The target was a Sel1 repeat-containing protein from Sphaerotilaceae.

Target sequence: MRPWIALALSTLINLCCWPAAHAAEPVPAGESVAVLQGQADQGDRSARTRLARRYETGEGVPQDVGKAAQLYEQAAHLGDPDAQFALAAMFREGRGVEQDRLFSLVWLRKAATNGHPQARAMVGLPPLVPPPVPPAPAAAASR

Starting minibinder sequence: MSEEERNKREFLRDAIIVYLELQGISDEEAERIADEFLENPEEVIKRFPGLKEQSKRLREPYKKYA

The two are predicted to dock like this:
Amino acid sequence: MRPWIALALSTLINLCCWPAAHAAEPVPAGESVAVLQGQADQGDRSARTRLARRYETGEGVPQDVGKAAQLYEQAAHLGDPDAQFALAAMFREGRGVEQDRLFSLVWLRKAATNGHPQARAMVGLPPLVPPPVPPAPAAAASR
Amino acid sequence: MSEEERNKREFLRDAIIVYLELQGISDEEAERIADEFLENPEEVIKRFPGLKEQSKRLREPYKKYA
Repeated sequence: MRPWIALALSTLINLCCWPAAHAAEPVPAGESVAVLQGQADQGDRSARTRLARRYETGEGVPQDVGKAAQLYEQAAHLGDPDAQFALAAMFREGRGVEQDRLFSLVWLRKAATNGHPQARAMVGLPPLVPPPVPPAPAAAASR
Repeated sequence: MSEEERNKREFLRDAIIVYLELQGISDEEAERIADEFLENPEEVIKRFPGLKEQSKRLREPYKKYA
């Protein structure tokens, strides 16, 4: 078993200690929702995450946690670790999505794999190193 | 067709892996079983009946955003 997987499993059992800082990061001032919407429509992963936070907090638009979860999901599938971490919290709490511990753990693990510092700490992975070590492609393809 | 379907398939694979790891299955074995599930789910469900319910939920996680 790979060490970071074993550590992730042991940490997943203790998910009741979710840090409050992951819930919804403060929305940066100075960006309009219209600008974020235009960038998100062009496929900008980071813009989708920032737009999702506006809908989650209701800043600059009426709050809509369902739309926030939808936007986070789009960015999360593109590999945005911040969106993956936020979506994990939303599935943990049942905000904007039906509560689901398994889905929460899947997104938390993906966020940690993609370098999210809080997600890595929660699953017990070591501090970030410059080259992430993915599974060997030959081993994944069964040689 | 393809981006959303690919994302759902990848999420299903990852969810199966996490589910199996929670049962104590090694990472390498969980990946192999998850790939087998994508090809032949009925055989894997015989060994892990909870995957039947998980596969249903994984296909519709986004229906309730209202």

All structures and binding effects described here were computed, not measured.

The first candidate carried R57K, in helix 4 of the binder, where Arg57 formed a salt bridge with target Asp100. It was predicted to bind on par with the starting design, which remained the reference. The pose shifted, but Lys57 kept the salt bridge, suggesting that either positive side chain could serve here.

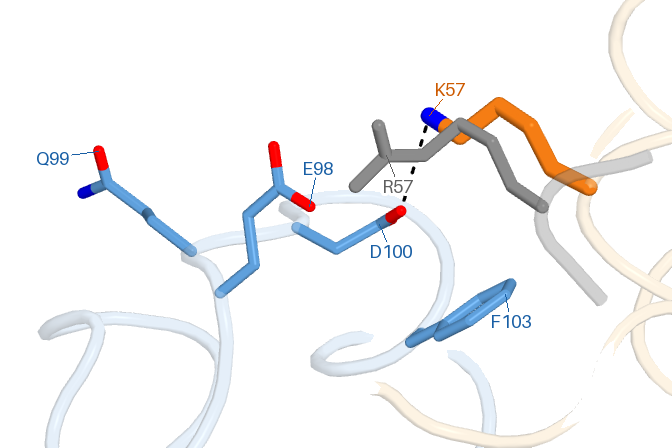
Close-up of R57K near target Glu98, Gln99, Asp100 and Phe103, with the old side chain in gray, the new one in orange and target residues in blue. Throughout, dashed lines are the polar contacts of just the one model drawn; some don't hold up in repeat predictions, and the text doesn't count them.

E28T changed a glutamate in binder helix 2 that had no persistent contact with the target. The mutation had a neutral influence on predicted binding and was not kept. Thr28 did not engage the target either, so there was probably little to gain or lose.

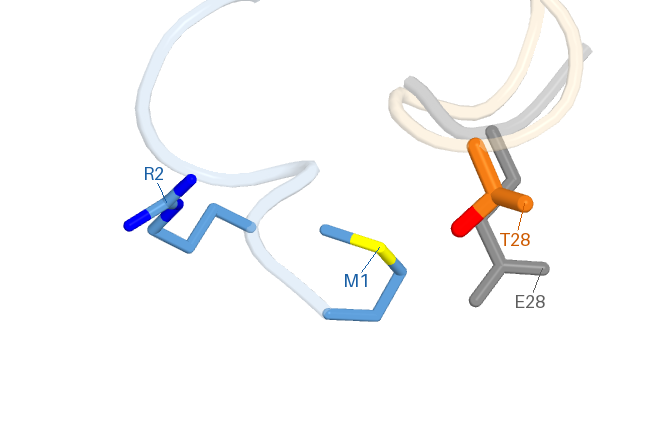
Close-up of E28T with target Met1 and Arg2.

D14A removed a helix 1 aspartate that paired with target Lys110. Compared with the reference, predicted binding was equivalent, and the mutation was set aside. Ala14 only grazed target Val106 and Lys110, while binder Val18 picked up target Leu105. The salt bridge seemed dispensable, perhaps because an exposed ion pair gains little over interacting with water.

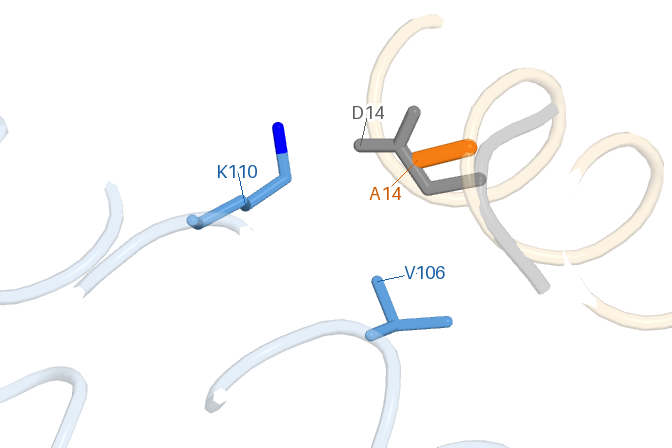
Close-up of D14A with target Val106 and Lys110.

V18F enlarged a helix 1 residue that rested against target Leu102 and Val106. The variant performed worse than the reference in the predictions and was dropped. Phe18 kept those partners and reached target Leu105 and Arg109, and binder Phe11 gained target His77. However, the pose moved and binder Leu22 lost target Leu105. The ring may have been too bulky for the helix to sit as before, despite the added contacts.

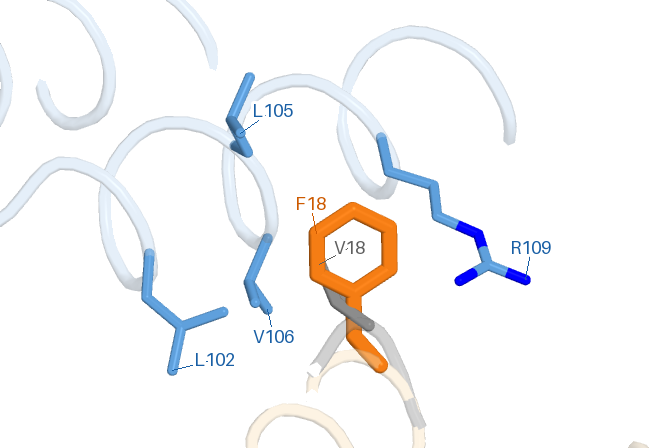
Close-up of V18F with target Leu102, Leu105, Val106 and Arg109.

The next candidate combined Y19V, D27E and Y62W. Binder Tyr19 in helix 1 lay against target Leu102, and Asp27 in helix 2 brushed target Arg2 and Ile5. Tyr62, in the C-terminal loop, leaned on target Glu73 and hydrogen-bonded to it. The predicted effect on binding was favorable, and this became the reference, with all three mutations carried forward.

Val19 retained target Leu102, Trp62 had no lasting target contact, and Glu27 formed salt bridges with target Arg2 and Arg109. Elsewhere, binder Asp14, Val18 and Arg57 gained packing against target Lys110, Arg109 and Leu102, respectively, while binder Leu22 lost target Leu105. The longer reach of glutamate toward the arginines was a plausible contributor, but none of the mutations was tested alone.

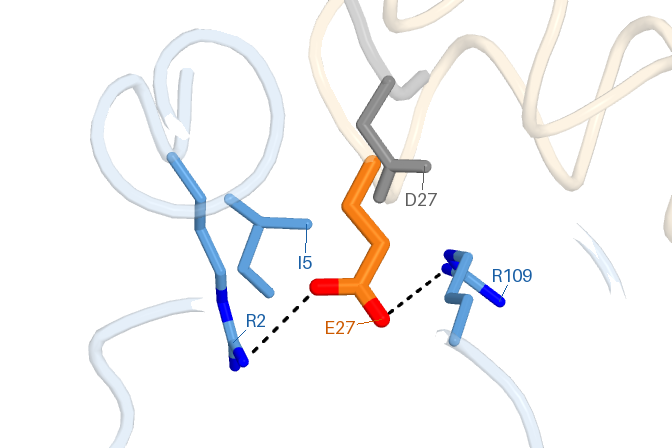
Close-up of D27E with target Arg2, Ile5 and Arg109.

R57K was then tried on the new reference, where Arg57 both paired with target Asp100 and lay against target Leu102. Introducing it gave no shift in predicted binding, so arginine stayed. Lys57 made only a glancing contact with Asp100. Among other changes, binder Val18 traded target Arg109 for Leu105, and binder Lys64 lost target Phe91. The salt bridge at position 57 did not appear essential.

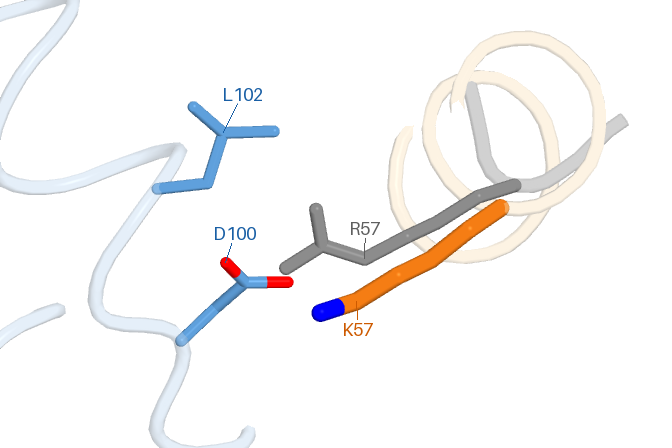
Close-up of R57K with target Asp100 and Leu102.

F11W, D14Y and R57Y were introduced together. Binder Phe11 in helix 1 nestled against target Phe103, Val106 and Trp107, Asp14 paired with target Lys110, and Arg57 engaged target Asp100 and Leu102. The candidate was predicted to be a far poorer binder than the reference and was discarded. It could not be placed reliably on the target, so its contacts were unknown. Larger rings at positions 11 and 14, a helical turn apart, may have crowded the interface, though no single mutation could be blamed.

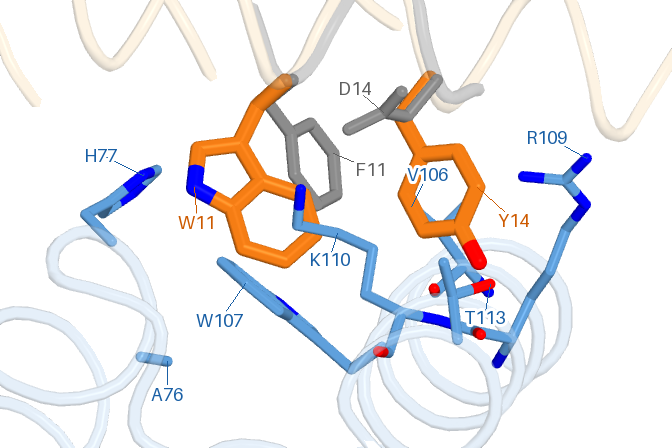
Close-up of F11W and D14Y, with the variant laid onto the reference pose, near target His77, Val106, Trp107, Arg109 and Lys110.

A66P altered the binder's C-terminal residue, whose backbone hydrogen-bonded to target Gln70. Its influence on modelled binding was neutral, and it was not retained. Pro66 lost the hydrogen bond and only skimmed target Gln70 and Gly96. A bond at a mobile chain end probably contributed little.

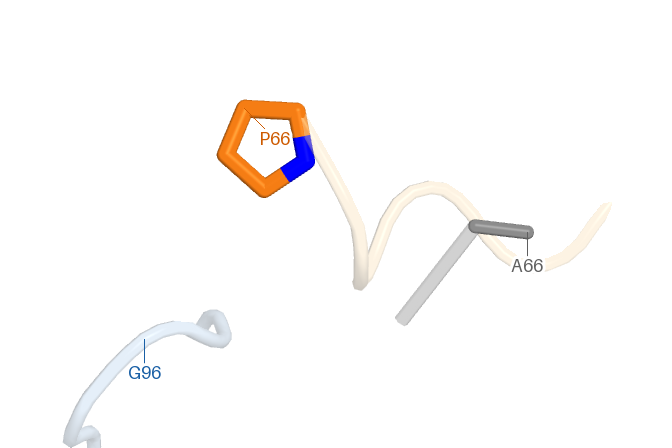
Close-up of A66P near target Gly96, with the earlier binder laid onto the new pose.

F11Q, L22G and L58N replaced three hydrophobic binder residues. Phe11 sat against target Phe103, Val106 and Trp107, Leu22 in helix 1 against target Leu9, Ser10 and Ile13, and Leu58 in helix 4 against target Phe103. Relative to the reference, predicted binding was much weaker, and none was kept.

Gln11 still touched Phe103 and Trp107 and hydrogen-bonded to the latter, but Gly22 and Asn58 disengaged. The pose moved, and although binder Ala15 gained target Leu102, binder Glu27, Pro61 and Lys64 lost target Arg109, Phe103 and Phe91, respectively. A new hydrogen bond apparently could not repay the combined loss of nonpolar packing, and glycine may also have loosened the helix.

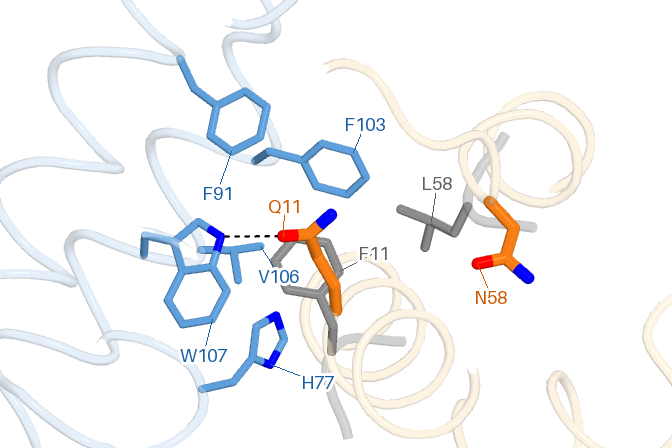
Close-up of F11Q and L58N with target His77, Phe91, Phe103, Val106 and Trp107.

Another candidate carried A15P, E21A and E27R. In helix 1, Ala15 lightly touched target Val106, and Glu21 lay against target Ala6 and paired with target Arg109. Binder Glu27 bridged target Arg2 and Arg109. The variant was predicted to perform far worse than the reference and was rejected. No dependable binding arrangement emerged. Proline could have disrupted helix 1, and Arg27 could have been repelled by the target arginines, but these effects were not separated.

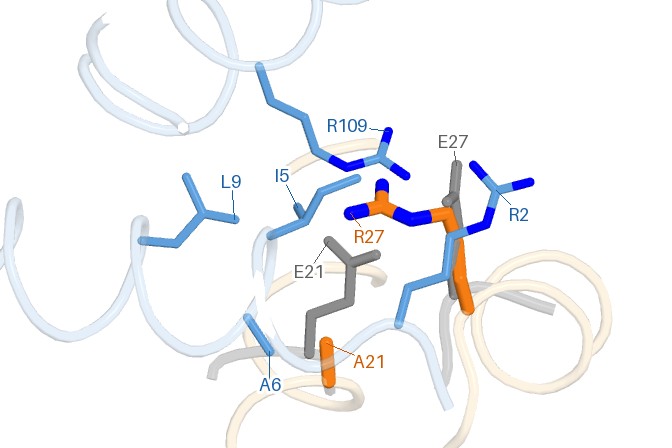
Close-up of E27R and E21A, with the variant laid onto the reference pose, near target Arg2, Ile5, Ala6, Leu9 and Arg109.

N7S, E21L and Q54W came next. Binder Asn7 in helix 1 touched target His77, Glu21 engaged target Ala6 and Arg109, and Gln54 in helix 4 grazed target Leu102. The net effect on predicted binding was neutral, leaving the reference unchanged.

Ser7 kept His77, Leu21 kept Ala6, and Trp54 settled against target Leu102 and Phe103. Binder Asp14 and Glu31 took over pairing with target Arg109, and binder Leu22 gained target Leu105. Meanwhile, binder Arg57 lost target Asp100 and Leu102, and binder Val18 lost target Arg109. Gains and losses may have balanced.

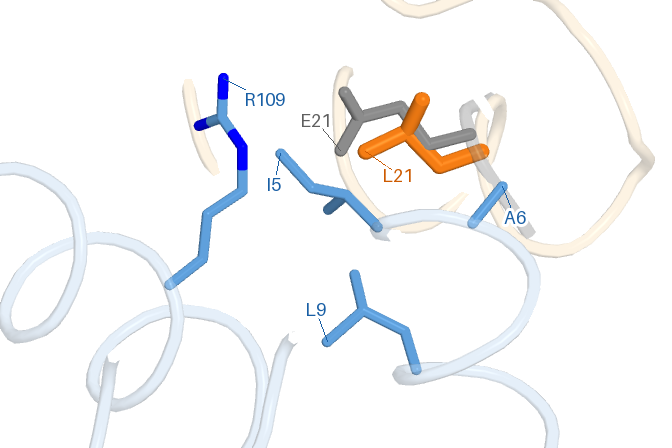
Close-up of E21L with target Ile5, Ala6, Leu9 and Arg109.

V19Y, E21I and Y65A were then combined. Binder Val19 touched target Leu102, Glu21 engaged target Ala6 and Arg109, and Tyr65 in the C-terminal loop rested on target Glu73, Phe91 and Val97. Introducing the set produced no shift in computed binding, and it was not adopted. Tyr19 kept Leu102 and Ile21 kept Ala6, whereas Ala65 fell out of contact. Binder Asp14 and Glu31 again paired with target Arg109, and binder Leu22 gained target Leu105. Either each mutation mattered little or opposing effects cancelled.

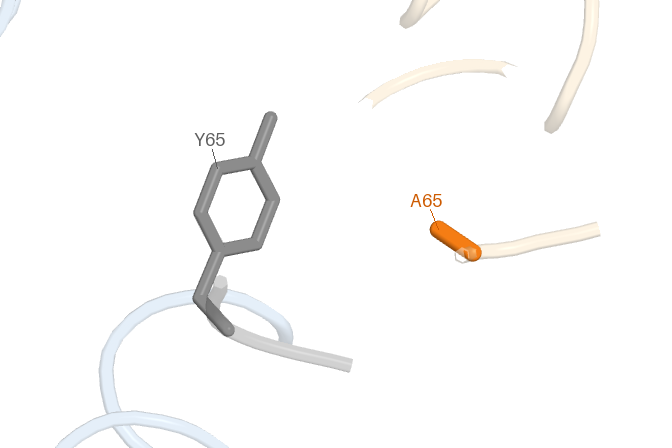
Close-up of Y65A, with the earlier binder laid onto the new pose and no target residue near enough to be drawn.

V18A trimmed a valine that, in this reference, was surrounded by target Leu9, Leu102, Val106 and Arg109. The candidate was predicted to be a much poorer binder and was dropped. Its position on the target was too uncertain to assign contacts. Alanine probably left a gap in the middle of the hydrophobic interface.

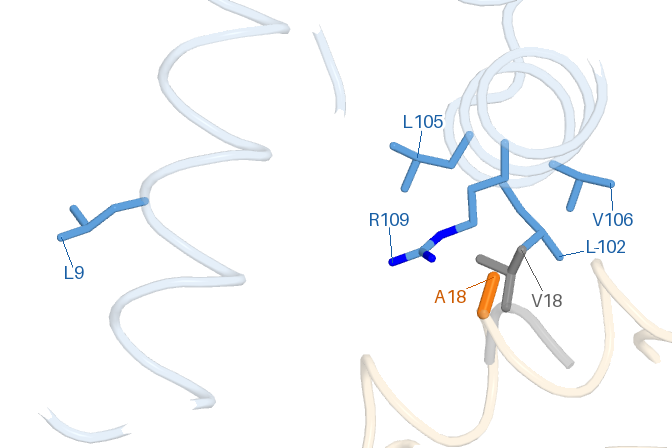
Close-up of V18A with target Leu9, Leu102, Leu105, Val106 and Arg109.

E21I was next tested alone, replacing the glutamate that touched target Ala6 and paired with target Arg109. The mutation strongly favored predicted binding, and the candidate became the reference. Ile21 stayed against Ala6, binder Glu31 formed a salt bridge with Arg109, and binder Arg57 gained target Phe103, while binder Val18 lost Arg109.

A nonpolar side chain probably suited the hydrophobic N-terminal helix of the target better than a charge did, with acids in binder helix 2 still satisfying Arg109. The earlier neutral candidates with leucine or isoleucine here carried other mutations that may have masked such a benefit.

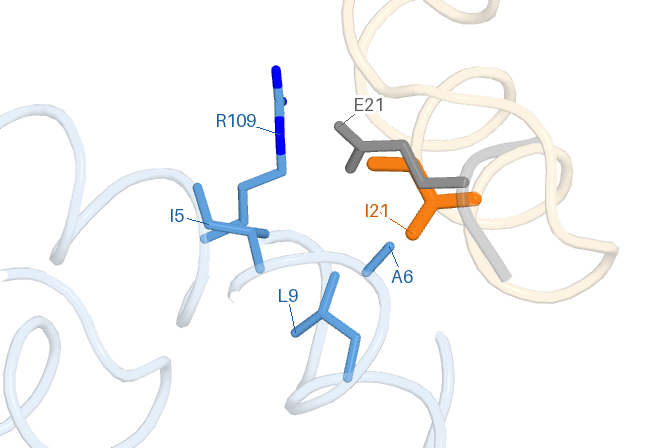
Close-up of E21I with target Ile5, Ala6, Leu9 and Arg109.

V18A was repeated on this reference, where Val18 sat against target Leu102 and Val106. Predicted binding was much weaker by comparison, and valine was retained. Ala18 touched target Leu105 and Val106 but not Leu102, which binder Gln54 now contacted. Binder Asn7, Ile21 and Leu22 lost target His77, Ala6 and Leu9, respectively. With both alanine and phenylalanine disfavored, position 18 seemed to need an intermediate size to seat helix 1.

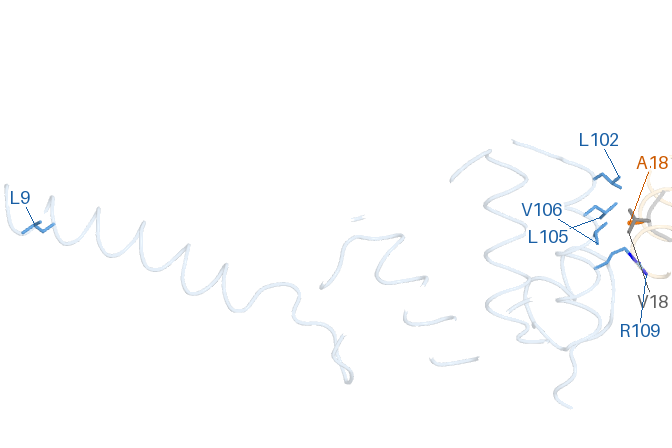
Close-up of V18A with target Leu9, Leu102, Leu105, Val106 and Arg109.

A15S added a hydroxyl to a helix 1 residue that only brushed target Val106. In the predictions, the variant performed far worse than the reference, and it was not kept. Ser15 made the same faint contact, so the contacts did not explain the result. Serine's lower helix propensity, or a polar group in a nonpolar setting, may have been responsible.

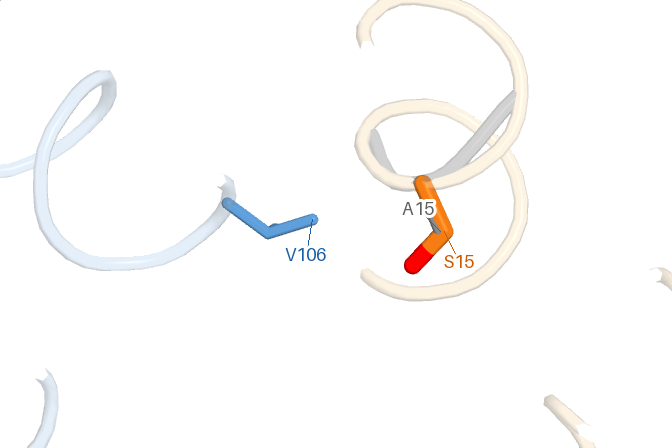
Close-up of A15S with target Val106.

Y65A was tried alone, removing a ring that lay against target Ala69, Glu73, Phe91 and Val97. The computed effect on binding was strongly detrimental, and tyrosine stayed. Ala65 no longer held the target, and neighboring binder Lys64 lost its contacts with target Phe91 and Glu98, including a backbone hydrogen bond to Glu98. Tyr65 thus appeared to anchor the loop. Its loss may have offset E21I in the earlier combination, although V19Y was also present there.

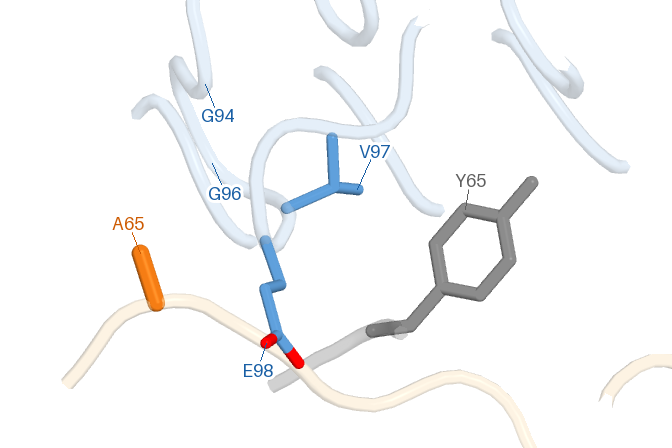
Close-up of Y65A near target Gly94, Gly96, Val97 and Glu98, with the earlier binder laid onto the new pose.

The best design overall was the E21I candidate, which differed from the start by Y19V, E21I, D27E and Y62W. It was predicted to bind far better than the starting design, with a confidently modelled interface.

Final sequence: MSEEERNKREFLRDAIIVVLILQGISEEEAERIADEFLENPEEVIKRFPGLKEQSKRLREPWKKYA

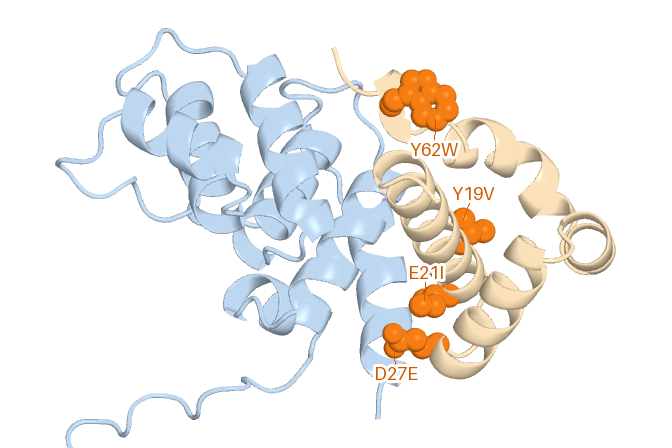
The whole final complex, with the target in pale blue, the binder in pale orange and the side chains that differ from the start as orange spheres.

For this target, the predictions favored a closely fitted hydrophobic face on binder helix 1. That meant valine at 18 against target Leu102 and Val106, alanine at 15, and isoleucine at 21 against target Ala6. A second anchor was the aromatic ring of binder Tyr65 on target Ala69, Glu73, Phe91 and Val97, with binder Lys64 alongside target Glu98 and Asp100. Binder Phe11 and Leu58 covered the patch around target Phe103, and binder Leu22 met target Leu9 and Leu105, although the evidence for these came only from combined mutations.

Around that core, the favored design placed acids at binder positions 27 and 31 to meet target Arg2 and Arg109. The salt bridges at binder positions 14 and 57 appeared less important, and positions 28 and 66 tolerated the substitutions tried. The predictions argued against shrinking or greatly enlarging residue 18, placing serine at 15, keeping glutamate at 21, or removing the ring at 65. Less certainly, they also disfavored stripping the other nonpolar contacts, crowding positions 11 and 14 with large rings, putting proline in helix 1, or facing the target's arginines with a positive charge.